Biochemist: The target is a flavin reductase, with this sequence: MPHTEGRARKSTHSPLRPSWRCPVCGILWPCSTAKLRLLGEYREDRPGLLTYLATVQKQAEADLAALNPGVALPDLTPRFVGWAQTR

The binder is a nanobody, numbered sequentially rather than by an antibody scheme, and it starts as: QVQLQESGGGLVQAGGSLRLSCTTSGRTSGIYELSWFRQAPGEEREFVGAIYLRTGTTYYADSVKGRFTISRDNAKNTFYLQMNSLKTEDTAVYYCAAARFSSSDSDYGTSMYWGQGTQVTVSS

Backbone model:
Amino acid sequence: MPHTEGRARKSTHSPLRPSWRCPVCGILWPCSTAKLRLLGEYREDRPGLLTYLATVQKQAEADLAALNPGVALPDLTPRFVGWAQTR
Amino acid sequence: QVQLQESGGGLVQAGGSLRLSCTTSGRTSGIYELSWFRQAPGEEREFVGAIYLRTGTTYYADSVKGRFTISRDNAKNTFYLQMNSLKTEDTAVYYCAAARFSSSDSDYGTSMYWGQGTQVTVSS
């Protein structure tokens, strides 16, 4: 089969980099589907989830800062980590 | 808020070219990314490409890289998707989108806005 790379694939709602957008939902990652999957995957490991989310937040901050030089980024903690802390 | 309107869709033969336009209006300050997505019937929406306004940097999905180009005309509040070497698998409704930084907690620091879509049909 010749490759069909680049066509839309059924995806896991993983973030595009450097934009950190969900390629399926079109909204900023994490989308609702990604959040539900992460809560399920880390059901017994809330500290592990929070560590993972803090790590990806730092990656997103670096990517978005590089795309937006001279712009003060908003606080990304509510977006990446805060939603999981209140659960 | 931000309104986006696509135009320029239509029917084109495979191997052909088409240019889509997206006009932005409303509260446009703070927009940092303009992008194109597409969706074929029965398929999930797919990222096509984006331009980041501060750097002019563009990114494209692998499926369109080398064939599609995003450009802007700031005087007209319009950005474009130039589509060359079109294939039948490029057939879809194409949407433009904008991302704007926001301080609202309900927007998690960024708001997304979408156009209504324009149909592109590539015939063999």

Where is the site?

Structural biologist: It lies mostly on target loops, within Leu16 to Pro30 and Asn68 to Pro74, with helices supplying Lys35, Ala66, Leu67 and Arg79. All structures and binding changes here are computed predictions, not observations. Each mutant is compared with the reference, the best design so far.

Biochemist: How do E33G and F101Y together affect the thermodynamic favourability of binding?

Structural biologist: It is predicted to fall sharply. The binder's Glu33, in CDR1, forms a salt bridge with target Arg21, while Phe101, in CDR3, rests against target Asn68, Val71, Leu73 and Pro74. The mutant cannot be placed reliably. Glycine removes the charge and tyrosine brings a hydroxyl to a largely nonpolar patch, so either could be responsible.

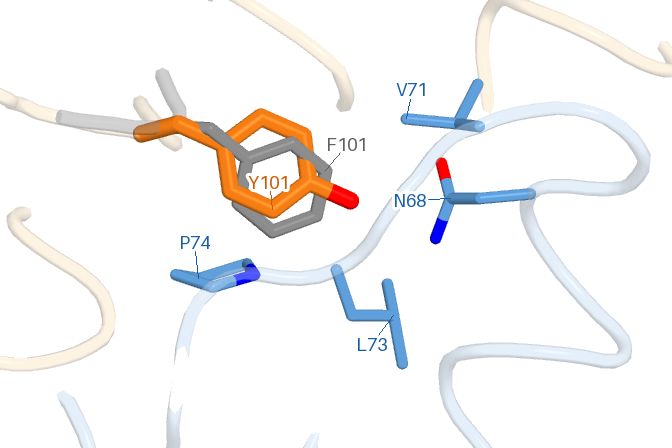
F101Y on the earlier pose near target Asn68, Val71, Leu73 and Pro74, with the old side chain gray, the new orange and the target's residues blue. These views use one predicted model apiece and draw its polar contacts as dashes; the text follows the consensus of the predictions, so the two can differ.

Biochemist: Rate S35E with F101L as positive, negative or null for affinity.

Structural biologist: Strongly negative, in the prediction, with no dependable pose. The binder's Ser35 only grazes target Arg21. Glutamate might crowd that space, or leucine might cover Phe101's patch poorly.

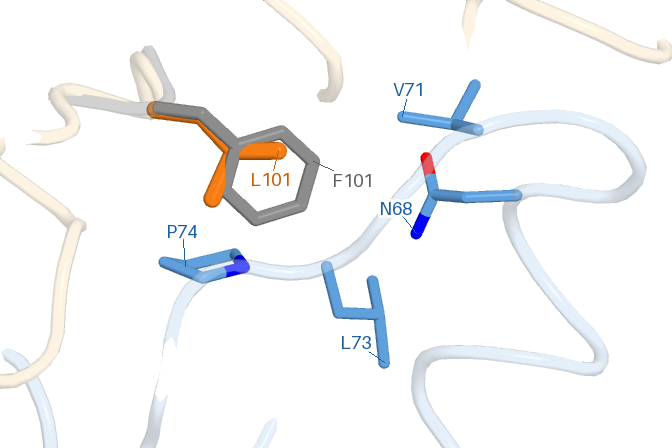
F101L on the earlier pose, beside target Asn68, Val71, Leu73 and Pro74.

Biochemist: Assume Y59F and Y108A are introduced. Is binding predicted to drop?

Structural biologist: No, it's predicted to stay about level, so the reference stands. Phe59 keeps the tyrosine's contacts with target Pro18 and Leu67, and Ala108 loses target Pro78 but retains Arg79. Neither the hydroxyl at 59 nor the ring at 108 seems essential here.

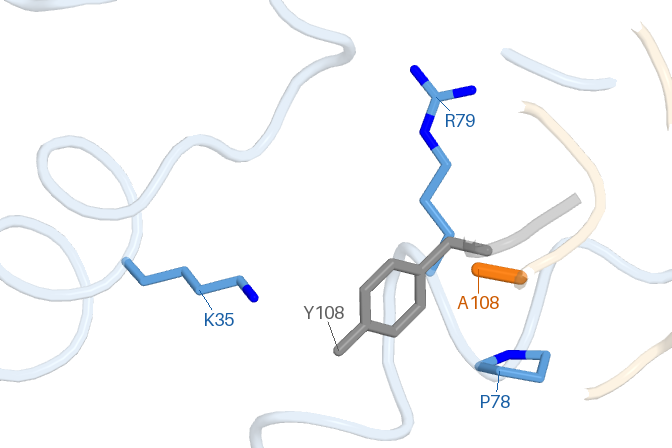
Y108A with target Lys35, Pro78 and Arg79.

Biochemist: Is Y32V with G109A harmful or helpful to the complex?

Structural biologist: Harmful, as modelled. The binder's Tyr32 leans on target Asn68, and its Gly109 brushes target Pro74. Valine has less reach and alanine restricts the backbone, but the mutant's placement is too uncertain to show either effect.

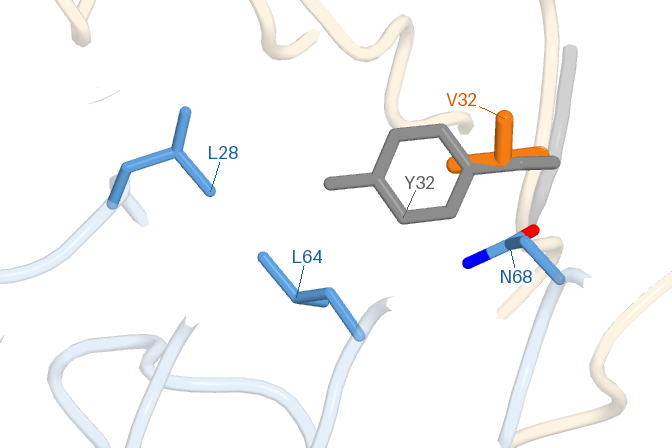
Y32V on the earlier pose, near target Leu28, Leu64 and Asn68.

Biochemist: Tell me whether T55F with G109M binds better or worse than the reference.

Structural biologist: Far worse, by prediction, and without a convincing pose. Thr55, in CDR2, sits against target Leu67 and Pro69, and Gly109 lies close to target Pro74. Both substitutions add bulk where there may be little room.

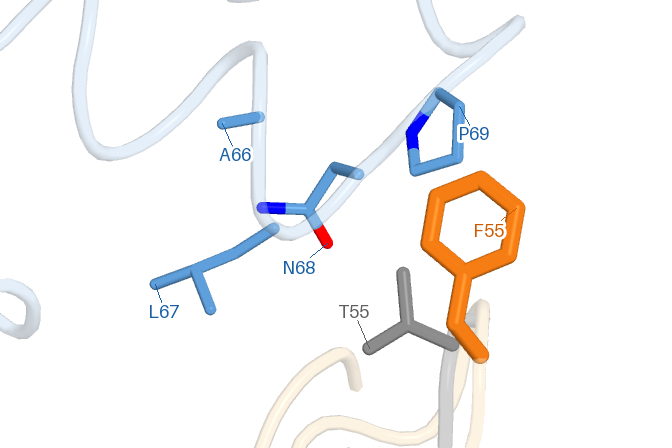
T55F on the earlier pose, beside target Ala66 to Pro69.

Biochemist: Should I expect F101S alone to boost binding?

Structural biologist: No, expect a steep decline. No reliable complex emerges, probably because small, polar serine cannot replace the ring's hydrophobic contact with target Val71, Leu73 and Pro74.

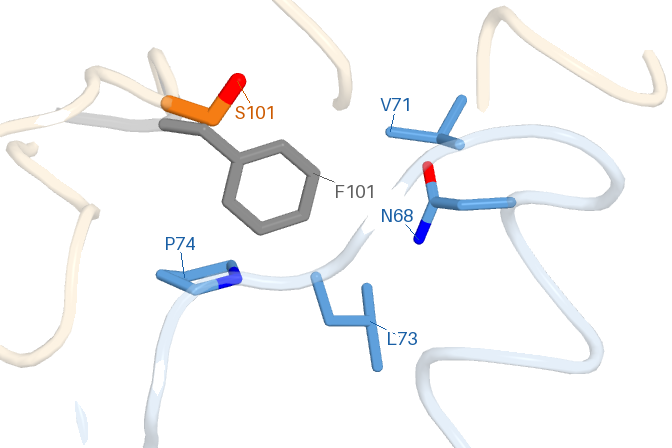
F101S on the earlier pose, with target Asn68, Val71, Leu73 and Pro74.

Biochemist: How does Y32V alone affect the favourability of binding?

Structural biologist: Computed favourability drops a long way. Tyr32 touches target Asn68, whereas the valine mutant has no trustworthy pose. In this reference, at least, nothing appears to compensate for losing the tyrosine.

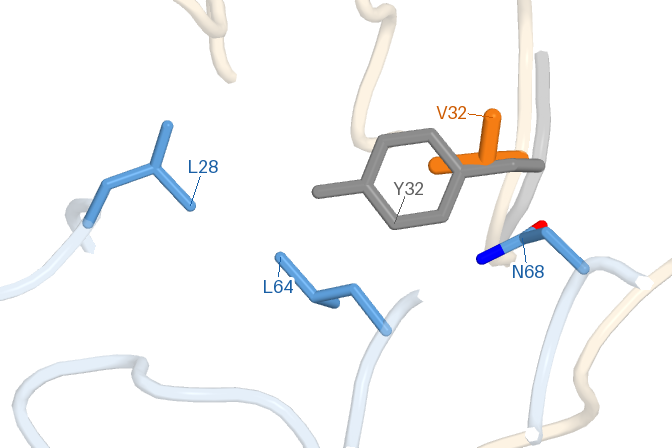
Y32V overlaid on the earlier pose, with target Leu28, Leu64 and Asn68.

Biochemist: How would you rate R54K with Y59N for affinity?

Structural biologist: Positive, the prediction says, and this becomes the reference. In CDR2, Lys54 keeps arginine's contacts with target Asn68 and Val71 and adds Pro69. Asn59 gives up tyrosine's packing against target Pro18 and Leu67, only skimming Arg17 and Pro18. The slimmer lysine may fit its loop better, but neither substitution is tested alone.

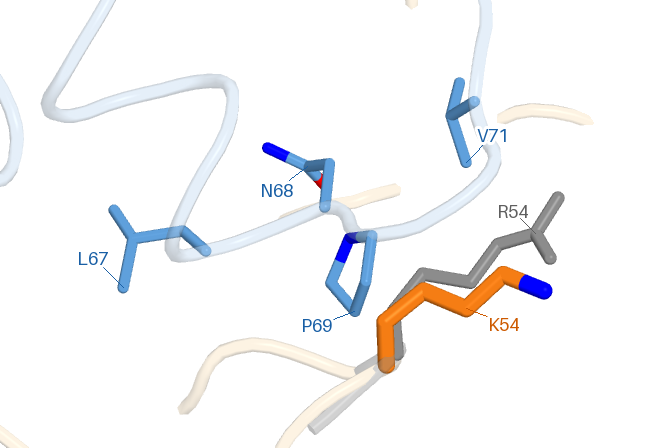
R54K with target Leu67, Asn68, Pro69 and Val71.

Biochemist: Suppose T55W is introduced. Is binding predicted to drop?

Structural biologist: Yes, it's predicted to drop severely. Threonine's fit against target Leu67 and Pro69 gives way to an uncertain pose. As with phenylalanine earlier, a large ring seems too much for this position.

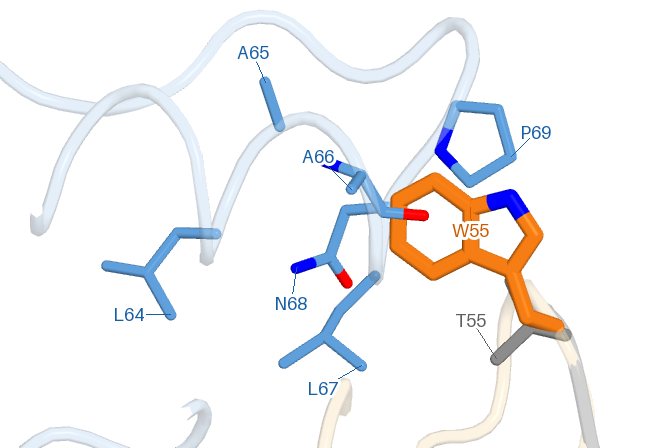
T55W on the earlier pose, beside target Leu64 to Pro69.

Biochemist: Is Y32P with S35R harmful or helpful?

Structural biologist: Very harmful, as computed, leaving no clear binding mode. Proline removes the binder's Tyr32 ring and may distort CDR1, while Arg35 would put a positive charge near target Arg21. Either could hurt.

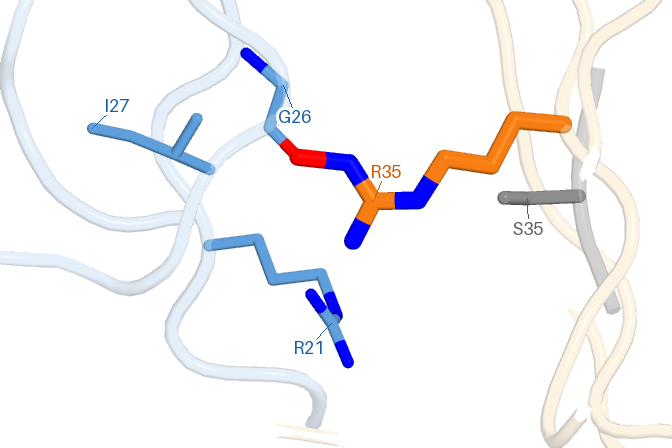
S35R with target Arg21, Gly26 and Ile27.

Biochemist: Does M112E leave binding better or worse than the reference?

Structural biologist: Far better, by prediction, so it is carried forward. Met112, in CDR3, merely lies against target Arg21. Glu112 forms a salt bridge with it, contacts target Ile27 and Leu28, and hydrogen-bonds to the Leu28 backbone. Pairing that arginine with another carboxylate probably drives the gain. Elsewhere, the binder's Tyr32 reaches target Leu64, its Ala98 backbone hydrogen-bonds to Arg21, and its Thr110 trades Leu28 for a hydrogen bond to target Arg79.

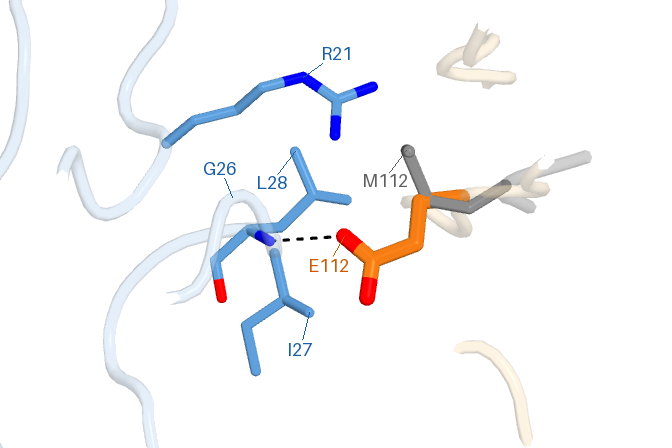
M112E with target Arg21, Gly26, Ile27 and Leu28.

Biochemist: Should I expect a boost from S35I with Y108F?

Structural biologist: No, expect little change, and neither is kept. Ile35 meets target Arg21 more fully than serine does, and Phe108 preserves the contacts with target Pro78 and Arg79. Other shifts may cancel out: the binder's Phe47 gains contact with Arg21, for instance, while its Phe37 loses it.

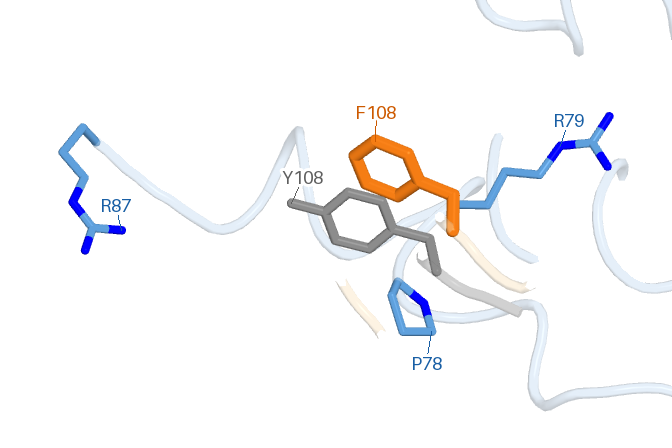
Y108F with target Pro78, Arg79 and Arg87.

Biochemist: What do Y52R and S111R do to the favourability of binding?

Structural biologist: It is predicted to plunge, with no credible pose. The binder's Tyr52 rests on target Leu67, and its Ser111 just reaches target Leu28. Long, charged arginines plausibly suit those nonpolar neighbours poorly.

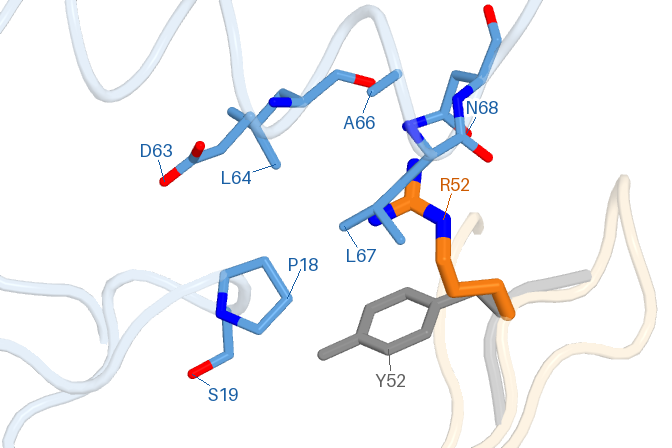
Y52R on the earlier pose, near target Pro18, Ser19, Leu64 and Leu67.

Biochemist: Rate Y32F with F101P: positive, negative or null?

Structural biologist: Negative, as modelled. Phe32 extends beyond target Leu64 to Ser19, Leu67 and Asn68, but Pro101 retains only Leu73 of the patch that phenylalanine covers. The binder's Lys54 also loses target Pro69. The losses seem to outweigh the gains.

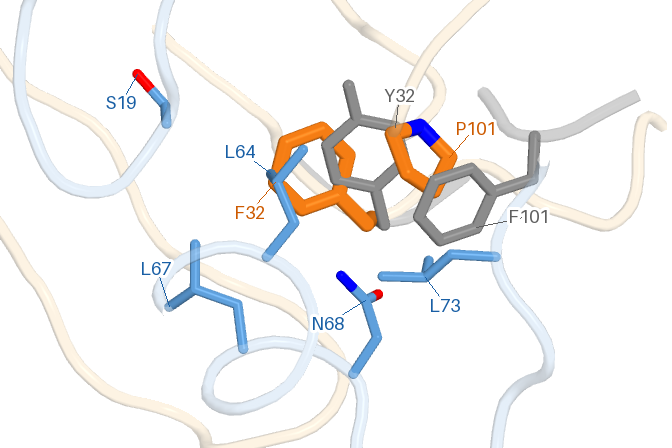
F101P and Y32F, with the old binder laid onto the new pose, near target Ser19, Leu64, Leu67, Asn68 and Leu73.

Biochemist: Assume Y52W and F101S go in. Is binding predicted to drop?

Structural biologist: Yes, a large drop is predicted, and the pose is unresolved. Serine again removes the ring from the patch around target Leu73, which may be enough. That obscures whether tryptophan could replace Tyr52 against target Leu67.

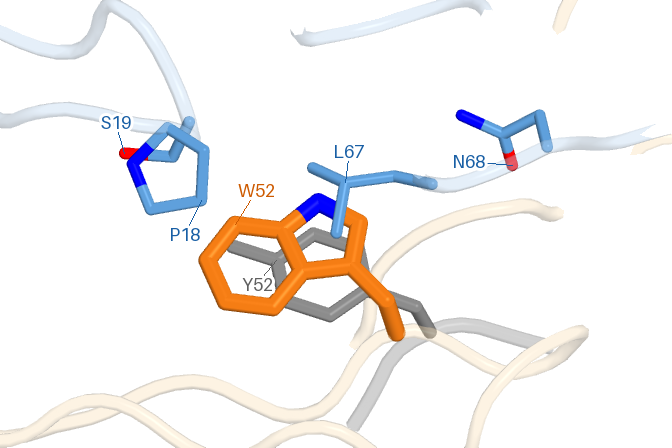
Y52W with target Pro18, Ser19, Leu67 and Asn68.

Biochemist: Is Y32V with T110V harmful or helpful to the complex?

Structural biologist: Helpful, by prediction, and both are kept. The pose shifts: Val32 meets target Val71 where tyrosine meets Leu64, and Val110 exchanges threonine's hydrogen bond to target Arg79 for nonpolar contact with Leu28. The binder's Thr55 gains a hydrogen bond to the target's Leu67 backbone, though Ala98 loses its bond to Arg21. Since Y32V alone fares badly in the starting design, its acceptance here presumably depends on Val110, the earlier substitutions or the shifted pose.

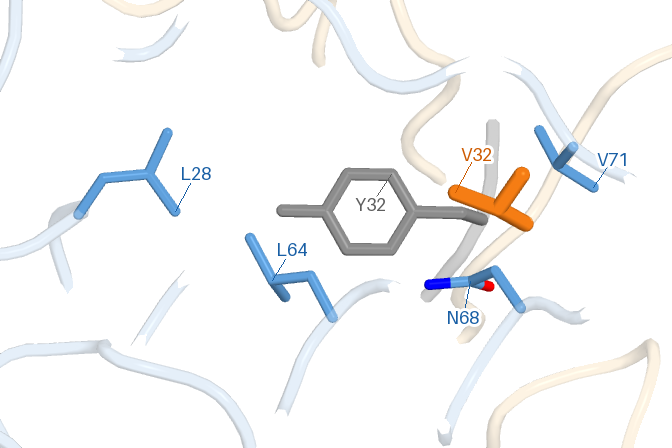
Y32V with target Leu28, Leu64, Asn68 and Val71.

Biochemist: Which design comes out best overall?

Structural biologist: That mutant, carrying Y32V, R54K, Y59N, T110V and M112E. It has a confidently modelled interface and is predicted to bind far better than the start. Its sequence is: QVQLQESGGGLVQAGGSLRLSCTTSGRTSGIVELSWFRQAPGEEREFVGAIYLKTGTTNYADSVKGRFTISRDNAKNTFYLQMNSLKTEDTAVYYCAAARFSSSDSDYGVSEYWGQGTQVTVSS

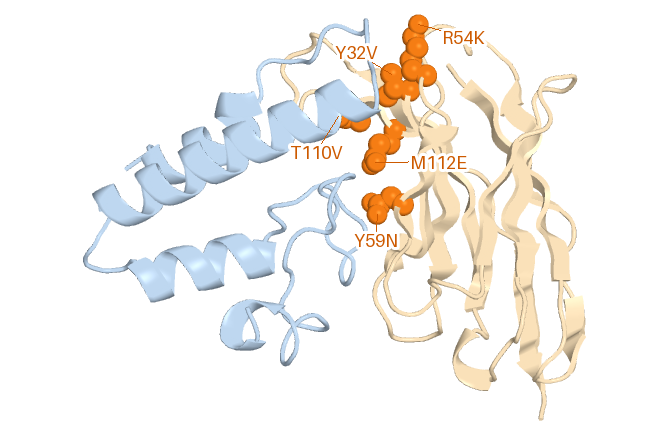
The whole final complex, with the target pale blue, the binder pale orange and side chains that differ from the start as orange spheres.

Biochemist: So what does this target want from a binder?

Structural biologist: The predictions favour glutamates at binder positions 33 and 112 to pair with target Arg21, and phenylalanine at 101 to cover target Val71, Leu73 and Pro74. They also favour compact threonine at 55 beside target Leu67. Single substitutions support the choices at 55, 101 and 112.

The evidence is less direct for Lys54 along target Asn68 to Val71, valines at 32 and 110 against target Val71 and Leu28, and Asn59, which ends up hydrogen-bonded to target Ser19 and the Arg17 backbone. The binder's Phe37, Phe47 and Tyr52 supply aromatic packing, while position 108 looks tolerant.

The predictions argue against large rings at 55, replacing Phe101 and, more tentatively, arginine at 35, 52 or 111. They favour valine at 32 only in combination, so judge that position alongside the rest of the interface.